The target is a DUF1488 family protein from Notoacmeibacter, or possibly one domain of it: MTVAGQADELLLTETSEGFIFRMEEGGHRMMVTIAWDALITLGAPMDPDRQRQFVRRRIPAFKMIARAPEFKNDRLRGRLRLSRRHMIALADSYD

The starting design is a helical minibinder of 92 residues: MTIRELLRALKKAAEKLYRKLGIPEIREFIDKADELAKHPEDYSPEEMIEILDGMMDYHAKLMETAPQPIKIIIMTVMRIIVKLMRRLRRLM

The site centres on a target helix bearing Trp36, Asp37, Ile40 and Thr41, with Met46 in the following loop. Charged target residues, including Glu17, Arg84 and Asp95, lie around it. The binder approaches with its third and fourth helices. All structures and binding effects here are computed, not measured. Each trial alters the template, the best design so far.

For the M63F/Q68H/I72V/R89L variant, predicted affinity falls relative to the template. Binder Met63 originally rests on target Trp36, while the other replaced residues only graze the target's Pro48, Met46 and Ile88. A rigid ring may fit Trp36 less well than methionine, but the variant cannot be placed reliably.

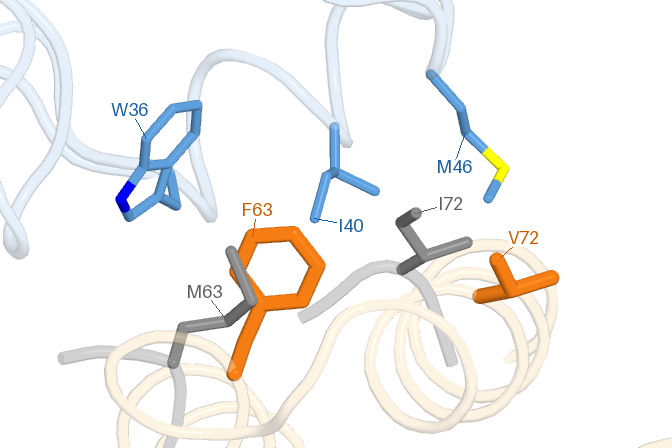
M63F and I72V near target Trp36, Ile40 and Met46, with old side chains gray, new ones orange and target residues blue. Here and below, any dashes link polar atoms that lie close in one sampled model; the text goes by what most predictions agree on, which may be fewer bonds.

As far as predicted binding goes, M56L/D57Q/E64L/I72N is strongly detrimental. Neutral glutamine cannot keep binder Asp57's salt bridge to target Arg84, and leucine reshapes the contact of binder Met56 with target Asp37, Ile40 and Arg84. Removing the acid beside target Glu17 does not compensate, and no dependable complex emerges.

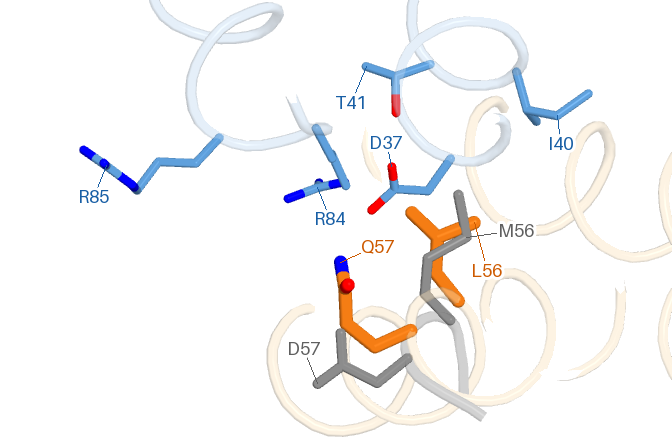
M56L and D57Q near target Asp37, Ile40 and Arg84.

Think of I72M/M78Y as a large downgrade to modelled binding. Binder Ile72 merely brushes target Met46, but Met78 lies against the target's Asp37 and Ile40. Tyrosine may be too bulky there, although the new arrangement is too uncertain to show this.

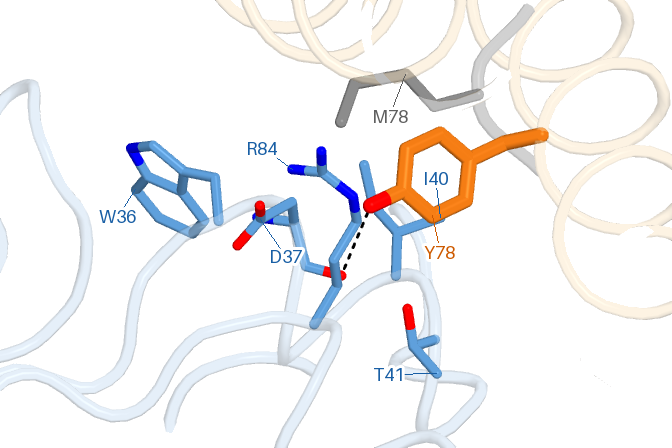
M78Y near target Trp36, Asp37 and Ile40.

If D57T/M75Y is tested, it should come out far behind the template. The bridge to target Arg84 is again forfeited, and a ring replaces the flexible binder side chain touching target Ile40 and Met46. Either could explain why no clear binding mode is found.

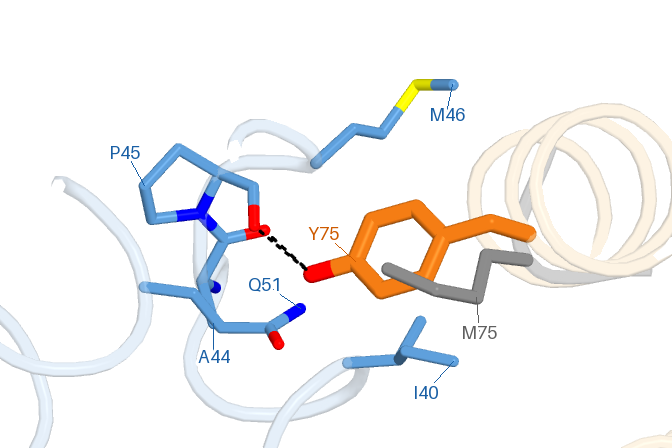
M75Y near target Ile40, Met46 and Gln51.

A60N/T76I is worth a look because it greatly improves predicted binding. Binder Ala60 simply touches target Asp37, whereas asparagine keeps that contact and hydrogen-bonds to its backbone. Binder Ile76, like the threonine before it, only skims target Met46. The new bond is the likelier cause, though neither substitution is tried alone. Both enter the template.

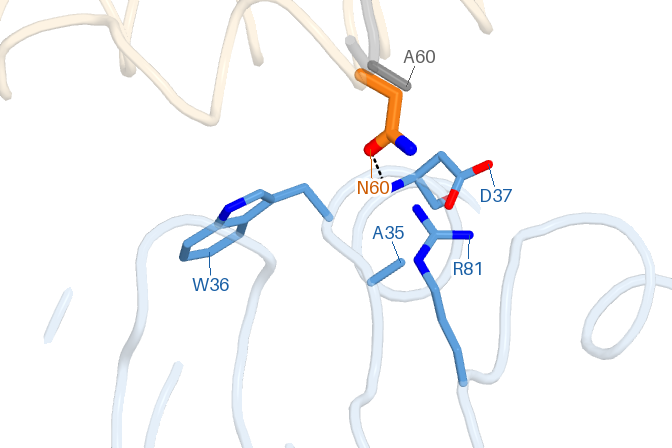
A60N near target Ala35, Trp36 and Asp37.

With M63L/M75I, computed affinity drops sharply. Binder Leu63 still meets target Trp36, and Ile75 still meets target Ile40 and Met46. Elsewhere, binder Arg89 settles against target Ile88, but the template's salt bridge from Lys71 to target Glu14 disappears. Branched side chains may reach the same partners as methionine yet seat the helices less well.

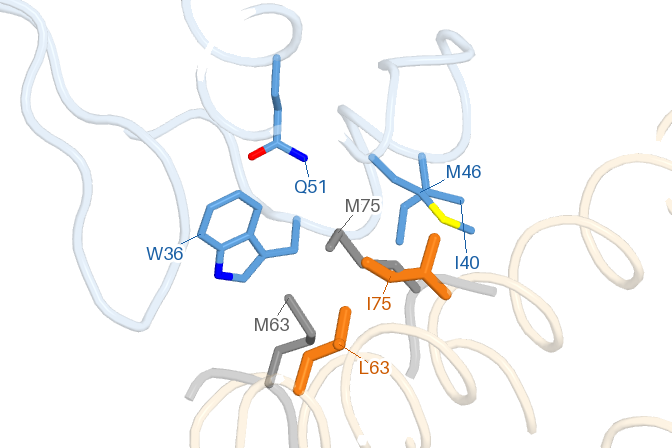
M75I and M63L near target Trp36, Ile40 and Met46.

For modelled binding, M56R/Q68W is highly detrimental, leaving no trustworthy complex. Binder Met56 lies against target Asp37 and Arg84, so an arginine there could be repelled by the latter. Tryptophan also adds bulk where the binder's loop residue Gln68 lightly touches target Glu14 and Pro48.

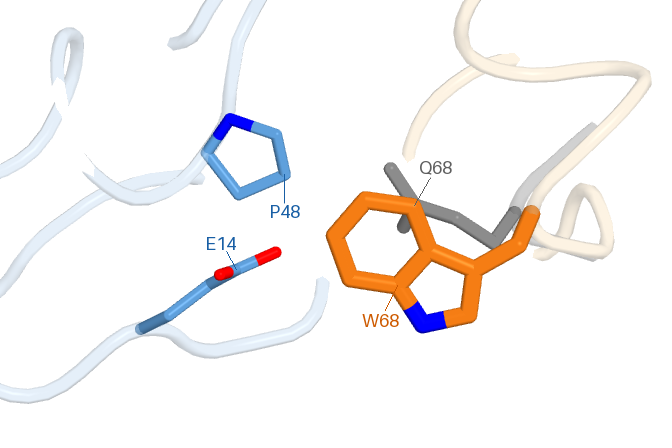
Q68W, laid onto the template's pose, near target Glu14 and Pro48.

R79K/V82P amounts to a major predicted downgrade. Binder Arg79 hydrogen-bonds to the backbone of target Ala44 and leans on Met46, roles that the shorter lysine may not fill. Proline probably distorts the fourth helix just where binder Val82 covers target Ile40 and Thr41. The variant's position remains unresolved.

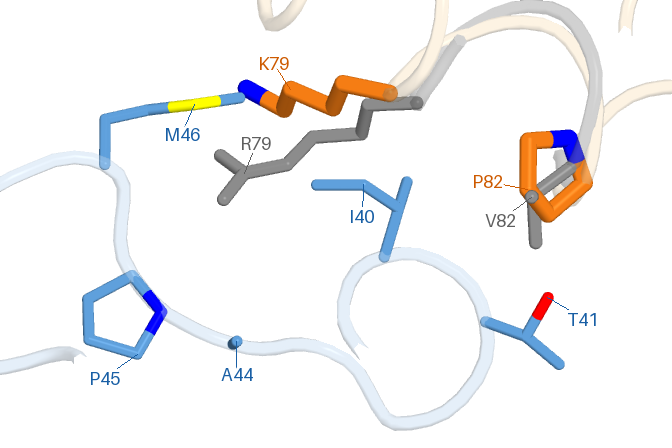
R79K and V82P, laid onto the template's pose, near target Ile40, Thr41, Ala44 and Met46.

I23K/P67T/M75Q/L88A is expected to come out ahead of the template. Of these binder positions, only 75 steadily touches the target. Glutamine preserves methionine's contacts with target Ile40 and Met46 and adds a hydrogen bond to target Gln51, while binder Ile72 and Ile76 close in on Met46. A slender chain with a polar tip plausibly suits this spot, though the other substitutions may contribute. All four are carried forward.

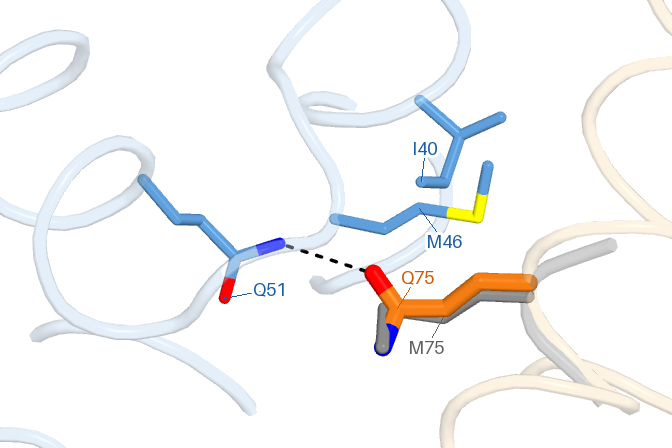
M75Q near target Ile40, Met46 and Gln51.

L7A/E50D merits a look because it leaves predicted binding about level. Both substitutions shorten binder side chains that have no steady target contact before or after. The template stays as it is.

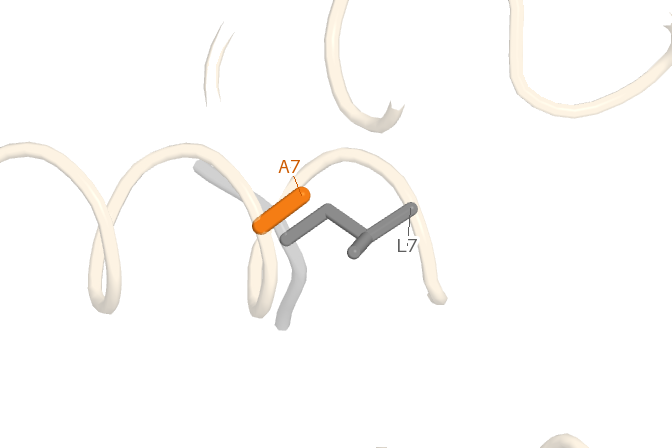
L7A, with no target residue close enough to be drawn.

For D57N/I76M/K83Q/R86Y, modelled affinity falls steeply, and no reliable placement is found. Asparagine keeps the shape of binder Asp57 without the charge that pairs with target Arg84. The binder also gives up Arg86, which hydrogen-bonds to the backbone of target Thr41, and alters Ile76 against target Met46. The lost polar links are plausible causes.

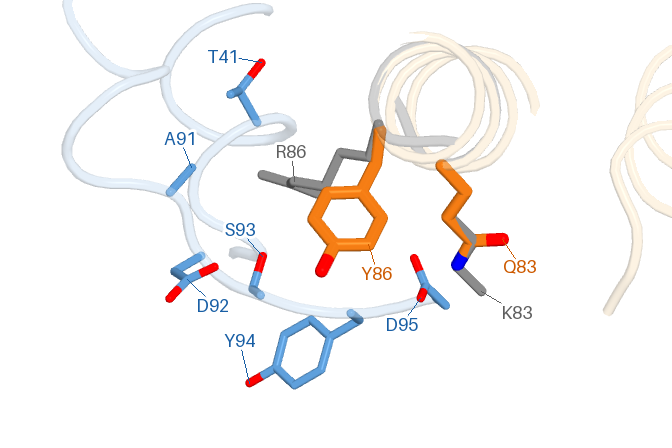
R86Y and K83Q, laid onto the template's pose, near target Thr41, Tyr94 and Asp95.

In terms of computed binding, E46K/I73K is roughly neutral and is not retained. It makes the binder more positive, but neither the old side chains nor the lysines engage the target steadily.

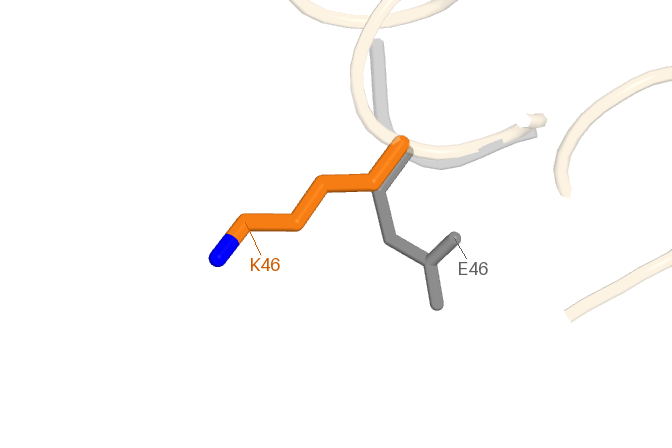
E46K, with no target residue close enough to be drawn.

Think of P40G/M48Q as neutral for predicted binding. A binder loop gains flexibility and the third helix gains a polar group, both at positions without lasting target contact. The template is unchanged.

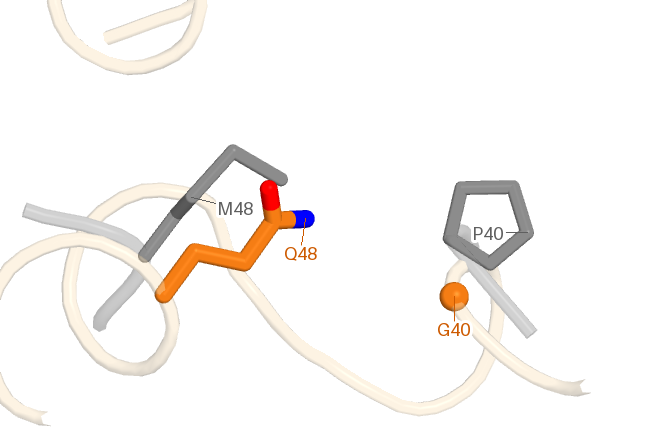
P40G and M48Q, with no target residue close enough to be drawn.

Put to the test, D53E/M63F/I72V/K83Q should fall far behind the template. Binder Glu53 keeps the aspartate's backbone hydrogen bond and salt bridge with target Arg84, Phe63 still meets target Trp36, and binder Asp57 gains a bridge to target Arg85. However, the smaller Val72 nearly loses target Met46, and the binder's Lys71 and Gln75 let go of target Glu14 and Gln51. Loosening on that side may outweigh the gain, even with binder Glu64 no longer close to the like charge of target Glu17.

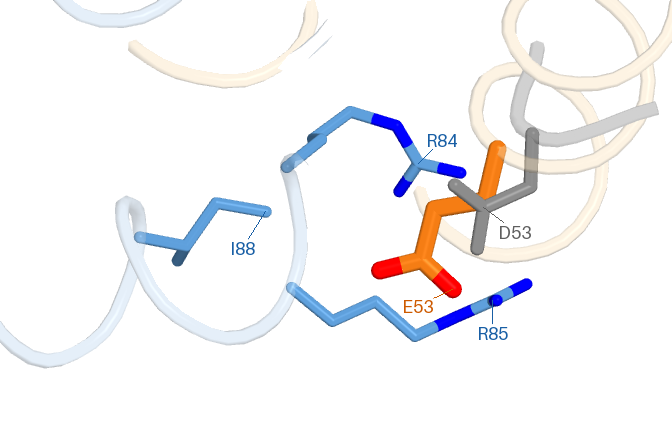
D53E near target Arg84, Arg85 and Ile88.

D57S/M78Y/R86Q/R87E deserves a look because it severely impairs modelled binding. It removes the binder acid paired with target Arg84 and the arginine bonded to target Thr41. Tyrosine again replaces binder Met78, which in this template touches target Trp36, Asp37 and Ile40. With no credible complex, these effects cannot be separated.

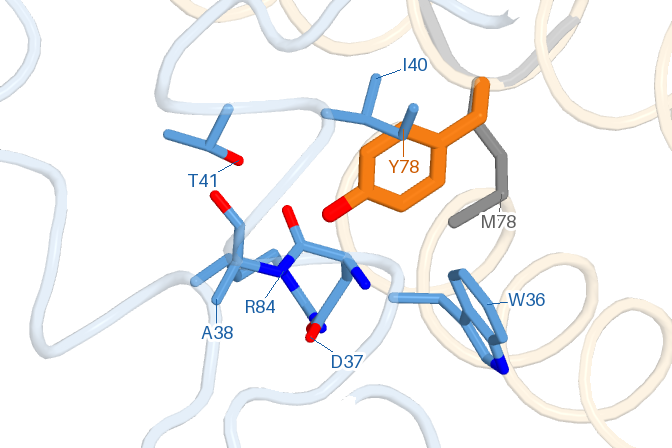
M78Y, laid onto the template's pose, near target Trp36, Asp37 and Ile40.

For the N60Y/M63F/K71M/Q75F variant, expected affinity falls a long way. It replaces the binder side chains that bond to target Asp37, Glu14 and Gln51, and brings three rings into the interface. Lost polar pairing and crowding are both possible, as the binding mode is left uncertain.

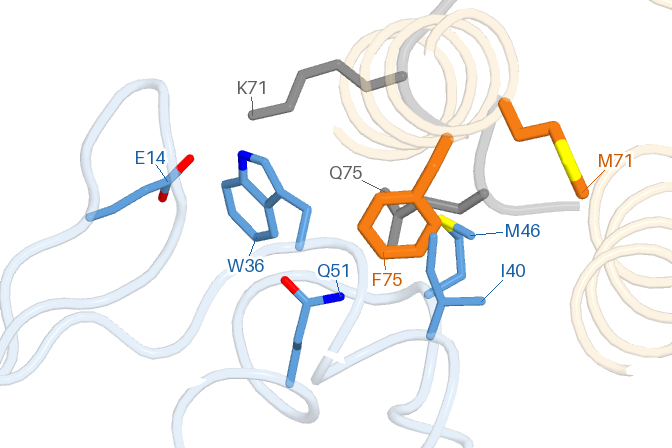
Q75F and K71M near target Glu14, Ile40, Met46 and Gln51.

As far as predicted binding goes, D57F/E64Q/V82I/R90K is very detrimental. Binder Phe57 and Lys90 lose their predecessors' salt bridges to target Arg84 and Asp95. Binder Ile82 leaves target Ile40 and Thr41 for Arg84, which also gains contact with binder Met85 but loses its backbone hydrogen bond with binder Asp53, suggesting a shifted interface. Binder Gln64 stays against target Ser16 and Glu17 without the like charge, but any benefit is masked.

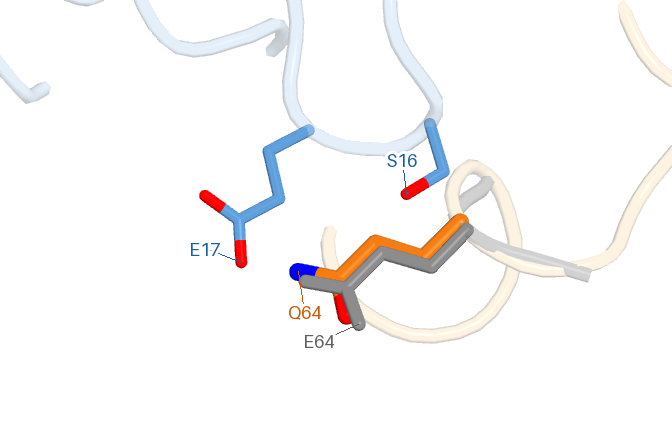
E64Q near target Ser16 and Glu17.

E15K/F29N can be regarded as neutral for computed binding and is not kept. These positions, in the binder's first and second helices, make no steady target contact with either set of side chains.

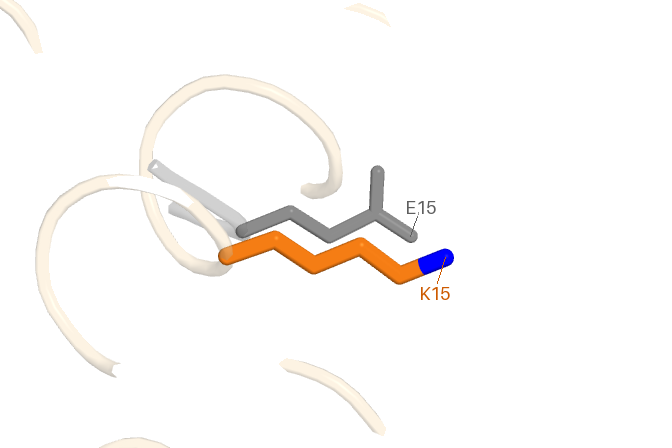
E15K, with no target residue close enough to be drawn.

The best design overall carries I23K/A60N/P67T/M75Q/T76I/L88A. It has a confidently modelled interface and is predicted to bind far better than the starting design: MTIRELLRALKKAAEKLYRKLGKPEIREFIDKADELAKHPEDYSPEEMIEILDGMMDYHNKLMETATQPIKIIIQIVMRIIVKLMRRARRLM

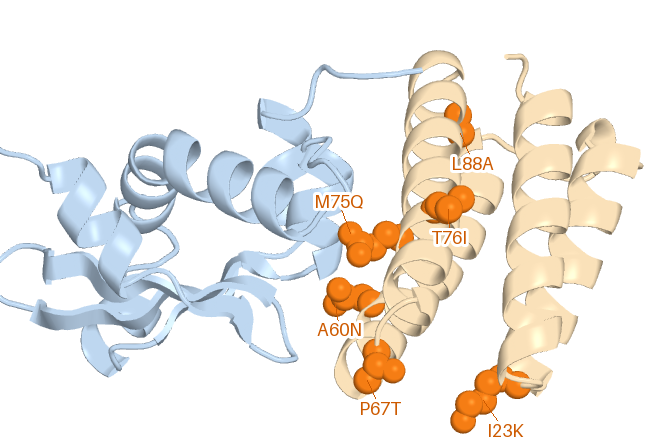
The whole final complex, with the target pale blue, the binder pale orange and side chains that differ from the start as orange spheres.

The predictions favor a binder that covers the target's Trp36, Ile40 and Met46 with nonaromatic side chains: methionine at binder positions 63 and 78, valine at 82, and isoleucine at 72 and 76, with Met56 alongside against target Asp37 and Arg84. They also favor amides within this surface, Asn60 for the backbone of target Asp37 and Gln75 for target Gln51. Around it, binder Asp53 and Asp57 pair with target Arg84, Lys71 with target Glu14, and Arg90 with target Asp95, while binder Arg79 and Arg86 bond to the backbone of target Ala44 and Thr41.

The changes to avoid, on these predictions, are removing the acid at binder position 57, placing rings at 63, 75 or 78, and putting proline into the fourth helix. Every such variant fares worse, though each carries other substitutions too, so these lessons remain inferences. Variants altered only away from the interface leave predicted binding about where it was.